# Substitutions in a minibinder against a Sphingomonas DUF4174 domain-containing protein

Target, the Sphingomonas DUF4174 domain-containing protein: MRGTFTPLRRWLRVIGPLLPLTLAAAVQAQPDSAERRDLDPRLIVIFAPSRSDPNLLRQRALLRQSQRGMAERDVHVIEVVGDTVAGAHDYAAALRQRYAVPRGRFGVVLVGRDGGVKFRSAEAVVPIRIERIIDAMPMRLREMSGR

Starting binder: SIESIVEYYRKRYKRIKKVFKKLRKKSKKSGKAIKEVKSLLRELKDAIKKAESAYGSSSEAELERVSAELSRAFRKLKRAVVKFIP

A model of the two together, with the target as the first chain:
Amino acid sequence: MRGTFTPLRRWLRVIGPLLPLTLAAAVQAQPDSAERRDLDPRLIVIFAPSRSDPNLLRQRALLRQSQRGMAERDVHVIEVVGDTVAGAHDYAAALRQRYAVPRGRFGVVLVGRDGGVKFRSAEAVVPIRIERIIDAMPMRLREMSGR
Amino acid sequence: SIESIVEYYRKRYKRIKKVFKKLRKKSKKSGKAIKEVKSLLRELKDAIKKAESAYGSSSEAELERVSAELSRAFRKLKRAVVKFIP
């Protein structure tokens, strides 16, 4: 019974260099400092069951109109549409498990620089709400003060 | 796409360079450690430029190669910069 997982299977497949933030998120057990966390982006992860999902289409349009505000906050967008992943190299199933958004449902997850989930929604989210959540974070306040 | 990966690492390069500049001002680390970070910054910048030669490719193998090379260069740089954190 125990020996089923004693030898490693190639875990590097799931958390290898293919997903930049997965590297940071997977090792977030280290002591934190503002400078260390500044090295990793914030994430918006969008999950949708299909290309035609109304919430997906709306979320894309909203973010397209807010590209500058997202860029100023060092936000990277990942889309998981069915089995297709854009903006990351992880498999769709791995991302769905990590962020607890099952196949067949729409979801938006905001992930902080520390890899923690800061906000989630079952529907498309107006970017100003995401910006307000980010701007209230201690790291963001520090960034905006020039130090 | 390869273009998306390259743009991602351009943003990471700009960010880590800014962070290093701030850490350097407060650091008591040797000139040797500073030279190492500067060398690794150049290595990442050069890796980004090299990856541009793969623009337009839809090959899964090419995508994995470019991603691995950029990730490795960035990881080395990050490891060196972290030494400057108090």

All structures and outcomes were computed predictions, with nothing measured in a laboratory.

## p.Tyr8Arg/p.Arg15Lys/p.Leu23Ile/p.Lys78Glu

Predicted binding after these substitutions fell far below that of the starting design, the current lead. No reliable pose emerged. Binder Tyr8 had packed against target Pro41 and His76, and Leu23 against target Glu35. Binder Arg15 had formed salt bridges with target Asp38 and Glu143, and Lys78 with target Asp40. Placing glutamate beside Asp40 may have caused repulsion, but no single cause was isolated.

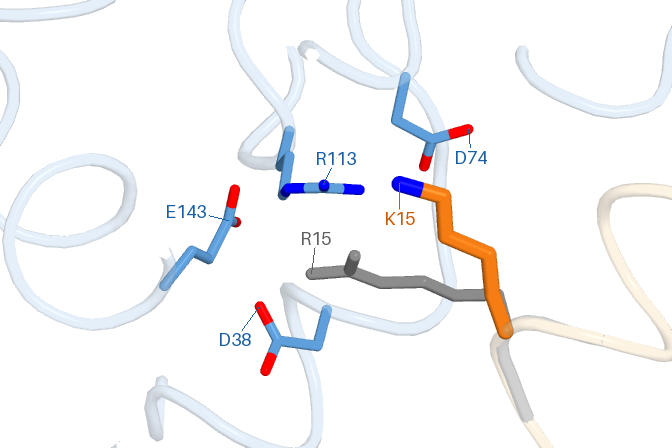
Binder p.Arg15Lys overlaid on the earlier pose, with the old side chain gray, the new one orange and target Asp38, Asp74, Arg113 and Glu143 blue. Only one of the repeated predictions is pictured each time, with dashes for its possible hydrogen bonds; only those that persist from model to model count as bonds in the text.

## p.Tyr8Leu

Modelled binding deteriorated sharply versus the current lead, and the binder could not be placed with confidence. Leucine kept position 8, in the first helix, hydrophobic, but perhaps lacked the reach and flat ring that had suited target Pro41 and His76.

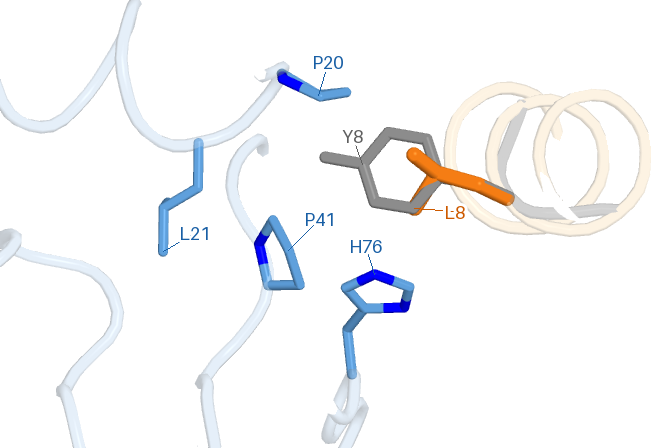
Binder p.Tyr8Leu overlaid on the earlier pose, near target Pro41 and His76.

## p.Lys11His/p.Arg12Phe/p.Val82Glu/p.Ile85Tyr

The prediction placed this design far below the current lead, with its pose unresolved. Binder Arg12 had hydrogen-bonded to the backbone of target Leu39 and paired with Asp74, which a phenylalanine side chain cannot do. Binder Val82 and Ile85 had rested against target Arg36, whereas Lys11 had no stable partner. Lost polar bonds or disturbed packing could each have contributed.

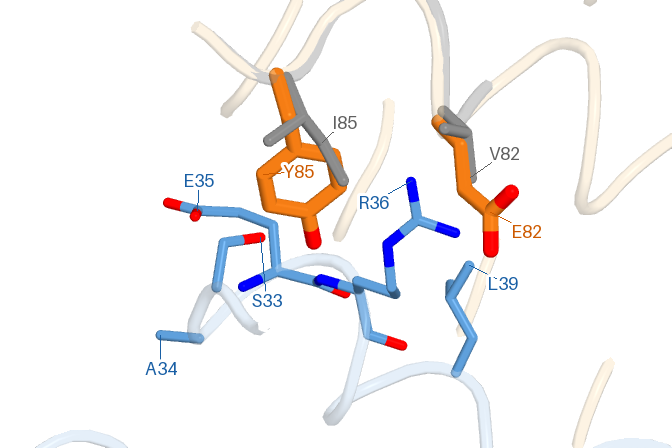
Binder p.Ile85Tyr and p.Val82Glu overlaid on the earlier pose, near target Glu35, Arg36 and Leu39.

## p.Tyr8Leu/p.Lys35Ser

Applied to the current lead, this pair disfavored predicted binding and left the pose uncertain. Binder Lys35, in the second helix, had made no lasting target contact, so losing the Tyr8 ring was the likelier cause.

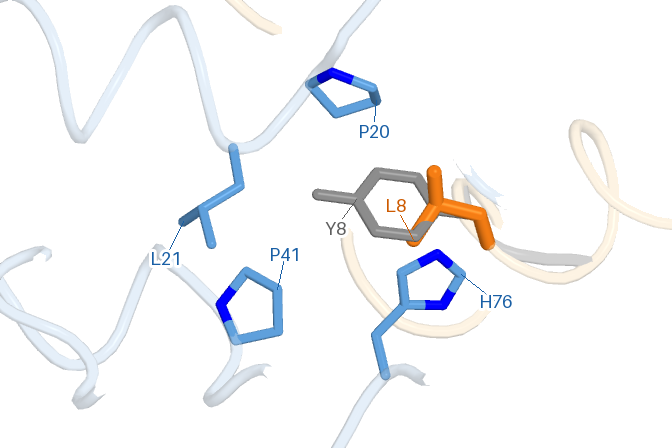
Binder p.Tyr8Leu overlaid on the earlier pose, beside target Pro20, Leu21, Pro41 and His76.

## p.Ser67Gly

Predicted binding after this substitution was essentially unchanged, and the current lead stayed. Binder Ser67, in the third helix, had hydrogen-bonded to and packed against target His89. Glycine only grazed that residue in a shifted pose, suggesting that the hydrogen bond was dispensable.

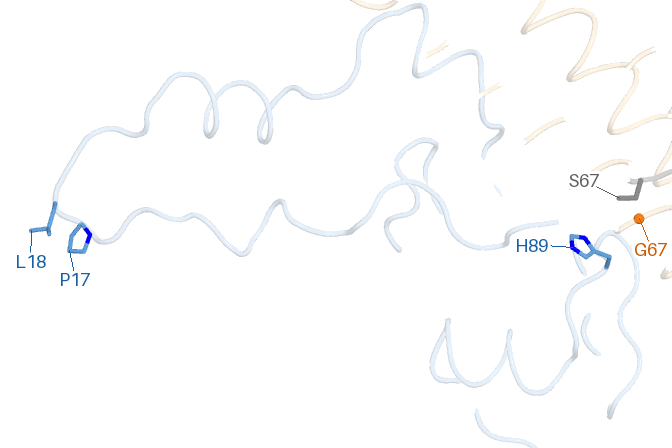
Binder p.Ser67Gly near target Pro17, Leu18 and His89.

## p.Lys78Gln

Computed binding weakened versus the current lead, and no dependable pose was found. Binder Lys78, in the third helix, had lain against target Leu39 while pairing with Asp40. Glutamine is polar but neutral, so the missing salt bridge offered a plausible explanation.

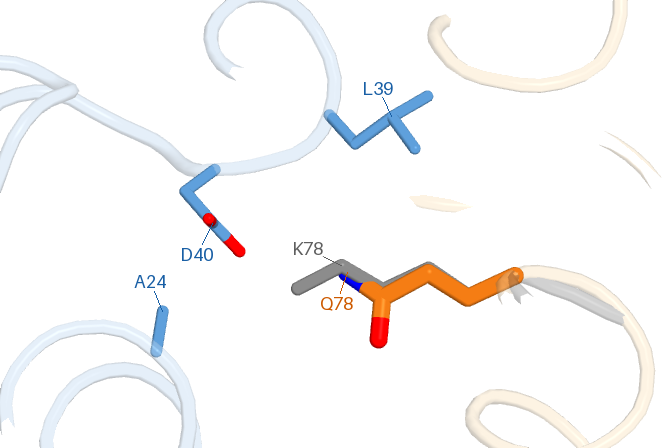
Binder p.Lys78Gln overlaid on the earlier pose, near target Leu39 and Asp40.

## p.Tyr8Leu/p.Lys45Glu/p.Tyr55Ala/p.Arg79Lys

Modelling placed this design below the current lead, without a trustworthy pose. Binder Lys45, Tyr55 and Arg79 had no persistent target contacts. Replacing them did not rescue Leu8, which again removed the aromatic packing against target Pro41 and His76.

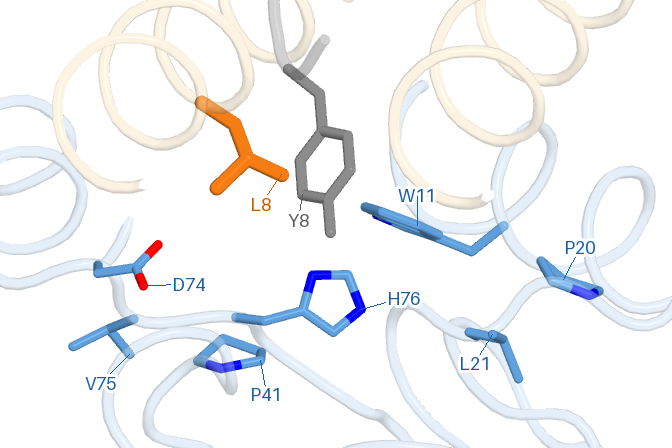
Binder p.Tyr8Leu among target Trp11, Pro41, Asp74 and His76.

## p.Tyr8Glu

Applied to the current lead, this substitution disfavored modelled binding, and the binder's placement became unclear. Like leucine, glutamate offered no ring to target Pro41 and His76, supporting the inference that this pose relied on tyrosine's broad surface.

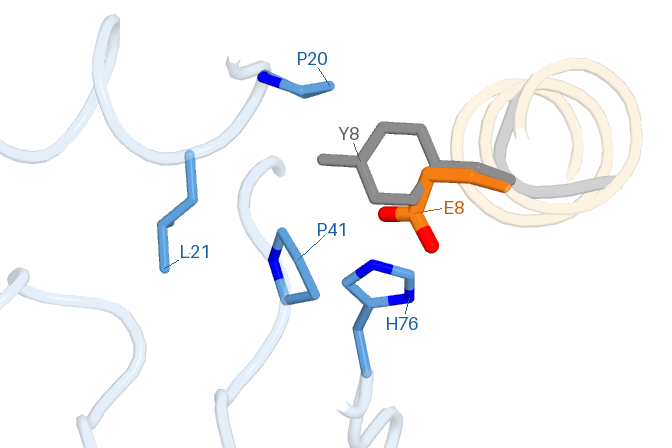
Binder p.Tyr8Glu overlaid on the earlier pose, near target Pro41 and His76.

## p.Ser67Asn/p.Lys78Leu

Predicted binding after this pair was reduced, with no convincing pose. Asparagine altered the binder's contact point for target His89. Leucine could in principle pack against target Leu39 but, like glutamine, had no charge for Asp40. That fitted a need for lysine's charge, though Asn67 may have shared responsibility.

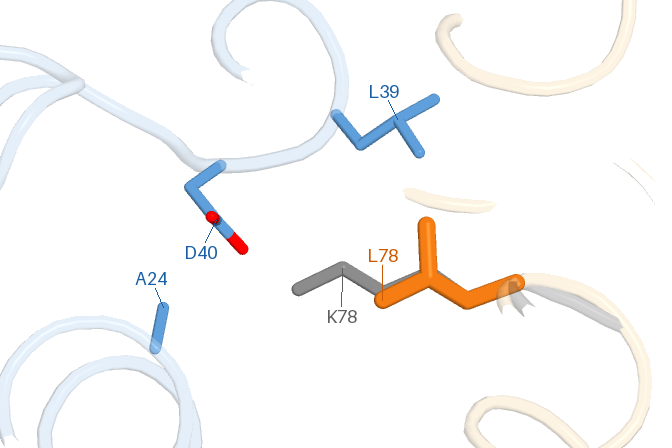
Binder p.Lys78Leu overlaid on the earlier pose, near target Ala24, Leu39 and Asp40.

## p.Lys11Asn

Modelled binding improved greatly over the current lead, and Asn11 was carried forward. Binder Lys11, in the first helix, had no steady partner, and the shorter, neutral asparagine merely brushed target Asp74. The pose shifted, however. Binder Tyr8 exchanged target Pro41 for Trp11, Arg15 gained packing against target Arg113 and Glu143, and Ser67 stopped packing against target His89. The benefit may have come from this repositioning, since Asn11's own contact explained little.

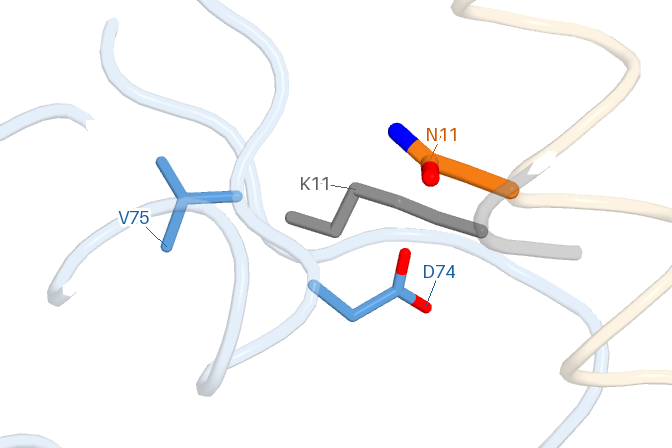
Binder p.Lys11Asn near target Asp74 and Val75.

## p.Tyr8Leu

The prediction placed this substitution, now combined with Asn11, below the current lead. Binder Tyr8 had packed against target Trp11 and His76, whereas Leu8 met Ala71 and Asp74 in a different pose. That patch apparently did not compensate for the lost aromatic contacts.

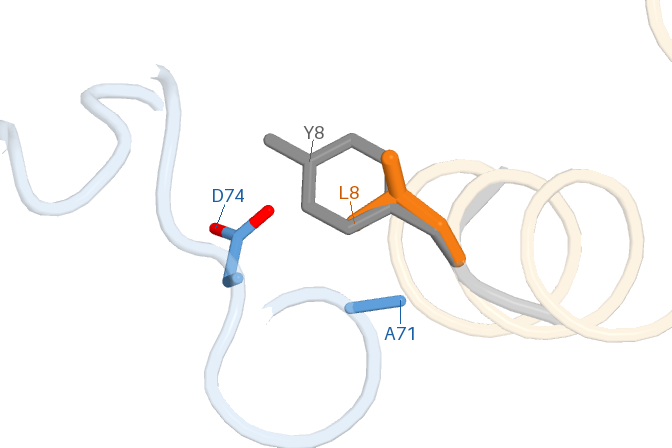
Binder p.Tyr8Leu near target Ala71 and Asp74, with the old binder overlaid on the new pose.

## p.Arg12Ile/p.Ser67Asp

Applied to the current lead, this pair strongly disfavored predicted binding and gave no credible pose. Isoleucine could not reproduce binder Arg12's bonds to the target's Leu39 backbone and Asp74. Binder Ser67 had been lying against target Arg10, a seemingly suitable partner for aspartate, so Arg12's loss was the more obvious suspect.

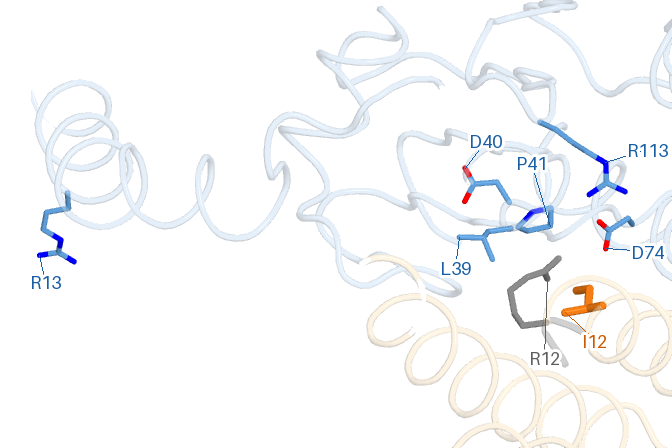
Binder p.Arg12Ile near target Leu39, Pro41, Asp74 and Arg113.

## p.Glu60Ile/p.Glu64Phe/p.Ser67Trp/p.Ser71Ala

Computed binding after these third-helix substitutions was reduced. Binder Trp67 packed against target Ile15, Leu18 and His89, where serine had met Arg10. Meanwhile, binder position 64 lost target Pro7, position 71 lost its faint touch on target Arg9, and position 60 stayed out of contact. The pose shifted and binder Tyr8 left target Trp11, so these losses may have outweighed the new hydrophobic packing.

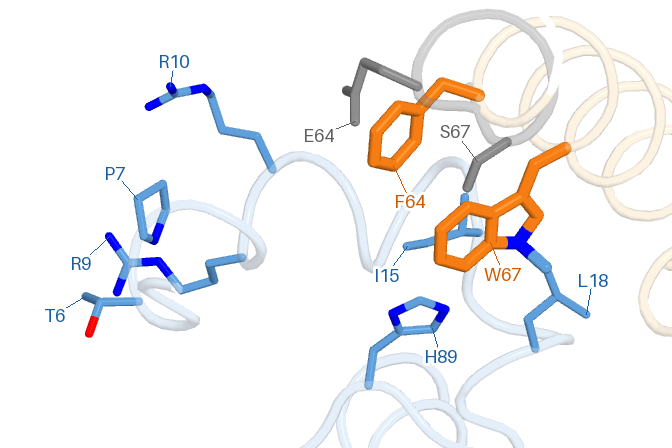
Binder p.Ser67Trp and p.Glu64Phe near target Pro7, Arg10, Ile15, Leu18 and His89.

## p.Ser1Asp/p.Glu7Ile

Applied to the current lead, this pair favored predicted binding, and both substitutions were kept. Neither original residue had held a target contact. In a different pose, binder Asp1 made a backbone hydrogen bond to target Gln67, and Ile7 packed against target Arg68, Ala71 and Glu72. Isoleucine plausibly suited the alanine and the nonpolar stems of its neighbors, while removing an acid near Glu72. The individual contributions were not separated.

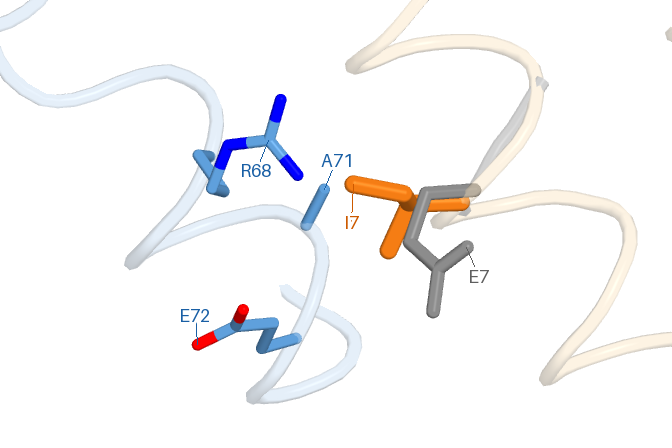
Binder p.Glu7Ile near target Arg68, Ala71 and Glu72, with the old binder overlaid on the new pose.

## p.Asp1Glu/p.Arg12Tyr/p.Lys18Asp/p.Lys78Phe

Modelled binding deteriorated steeply versus the current lead, leaving no well-defined pose. Neutral rings replaced binder Arg12 and Lys78, the partners of target Asp74 and Asp40, which probably mattered most. Binder Asp1 had bonded to target Gln67 through backbone, and Lys18 had only skimmed target Arg147.

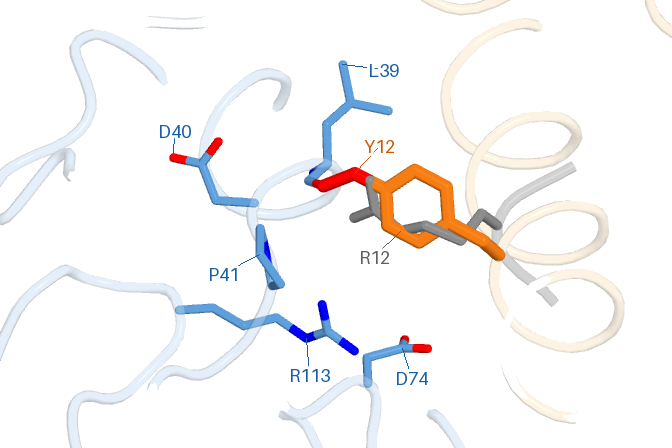
Binder p.Arg12Tyr overlaid near target Leu39, Pro41, Asp74 and Arg113.

## p.Ser4Ala/p.Tyr8Leu/p.Tyr55Ala/p.Glu69Ala

The prediction placed this design above the current lead, and all its substitutions were retained. Binder Ala4 packed against target Gln67 and Arg68, giving up serine's hydrogen bond to the Arg68 backbone. Binder Leu8 kept tyrosine's contacts with target Ala71 and Asp74 but not Leu19, while positions 55 and 69 remained uninvolved. Binder Lys78 regained packing against target Leu39, and Arg12 moved away from target Leu39, Pro41 and the like-charged Arg113.

Leucine may have been acceptable now because position 8 already faced Ala71 rather than His76. No substitution could be credited alone.

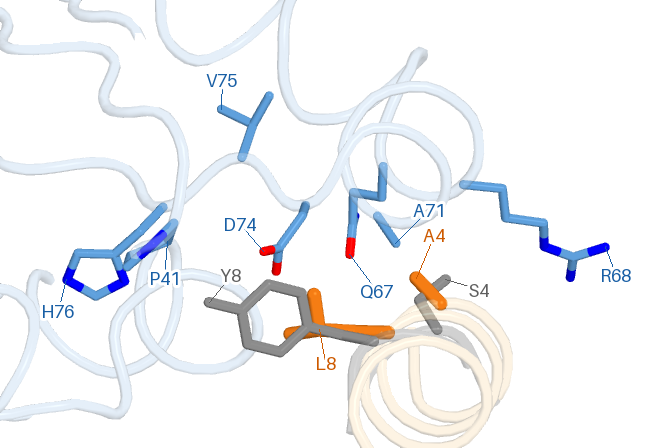
Binder p.Tyr8Leu and p.Ser4Ala near target Gln67, Arg68, Ala71 and Asp74.

## The resulting binder

This last design was the best overall, with a confidently modelled interface and predicted binding far above the start. It carried p.Ser1Asp/p.Ser4Ala/p.Glu7Ile/p.Tyr8Leu/p.Lys11Asn/p.Tyr55Ala/p.Glu69Ala.

Final sequence: DIEAIVILYRNRYKRIKKVFKKLRKKSKKSGKAIKEVKSLLRELKDAIKKAESAAGSSSEAELERVSAALSRAFRKLKRAVVKFIP

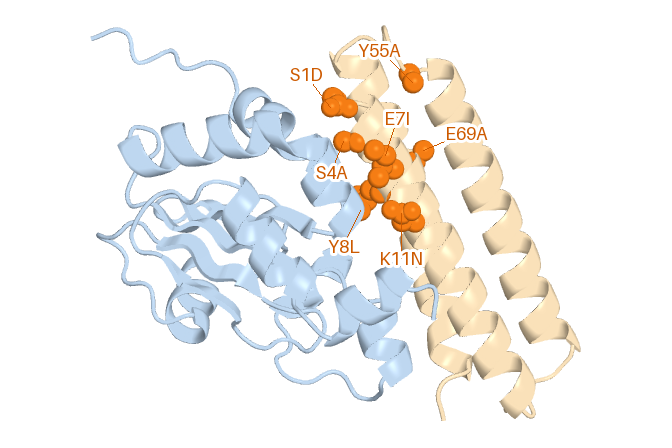
The whole final complex, with the target pale blue, the binder pale orange and side chains differing from the start as orange spheres.

## What this target wants from a binder

The predictions favored positive side chains facing the target's aspartates: binder Arg12 and Arg15 at Asp74, and Lys78 at Asp40. Every design replacing one of them fared worse, although only Lys78 was tested alone. Binder Asn11 was strongly preferred to lysine despite making little contact.

Against the target helix bearing Gln67, Arg68, Ala71 and Glu72, the favored combination was a small Ala4 and aliphatic Ile7 and Leu8, with Asp1 forming a salt bridge to Arg68. Hydrophobic binder Ile16, Val19, Leu23, Val82 and Ile85 covered target Glu35, Arg36 and Leu39, and binder Lys26 paired with Glu35, though these preferences were less well tested.

The predictions argued against neutralizing binder positions 12 and 78, against crowding the third helix with large hydrophobic residues around positions 60 to 67, and against removing Tyr8 while it faced target His76. The side chain favored at position 8 appeared to depend on the pose set by its neighbors.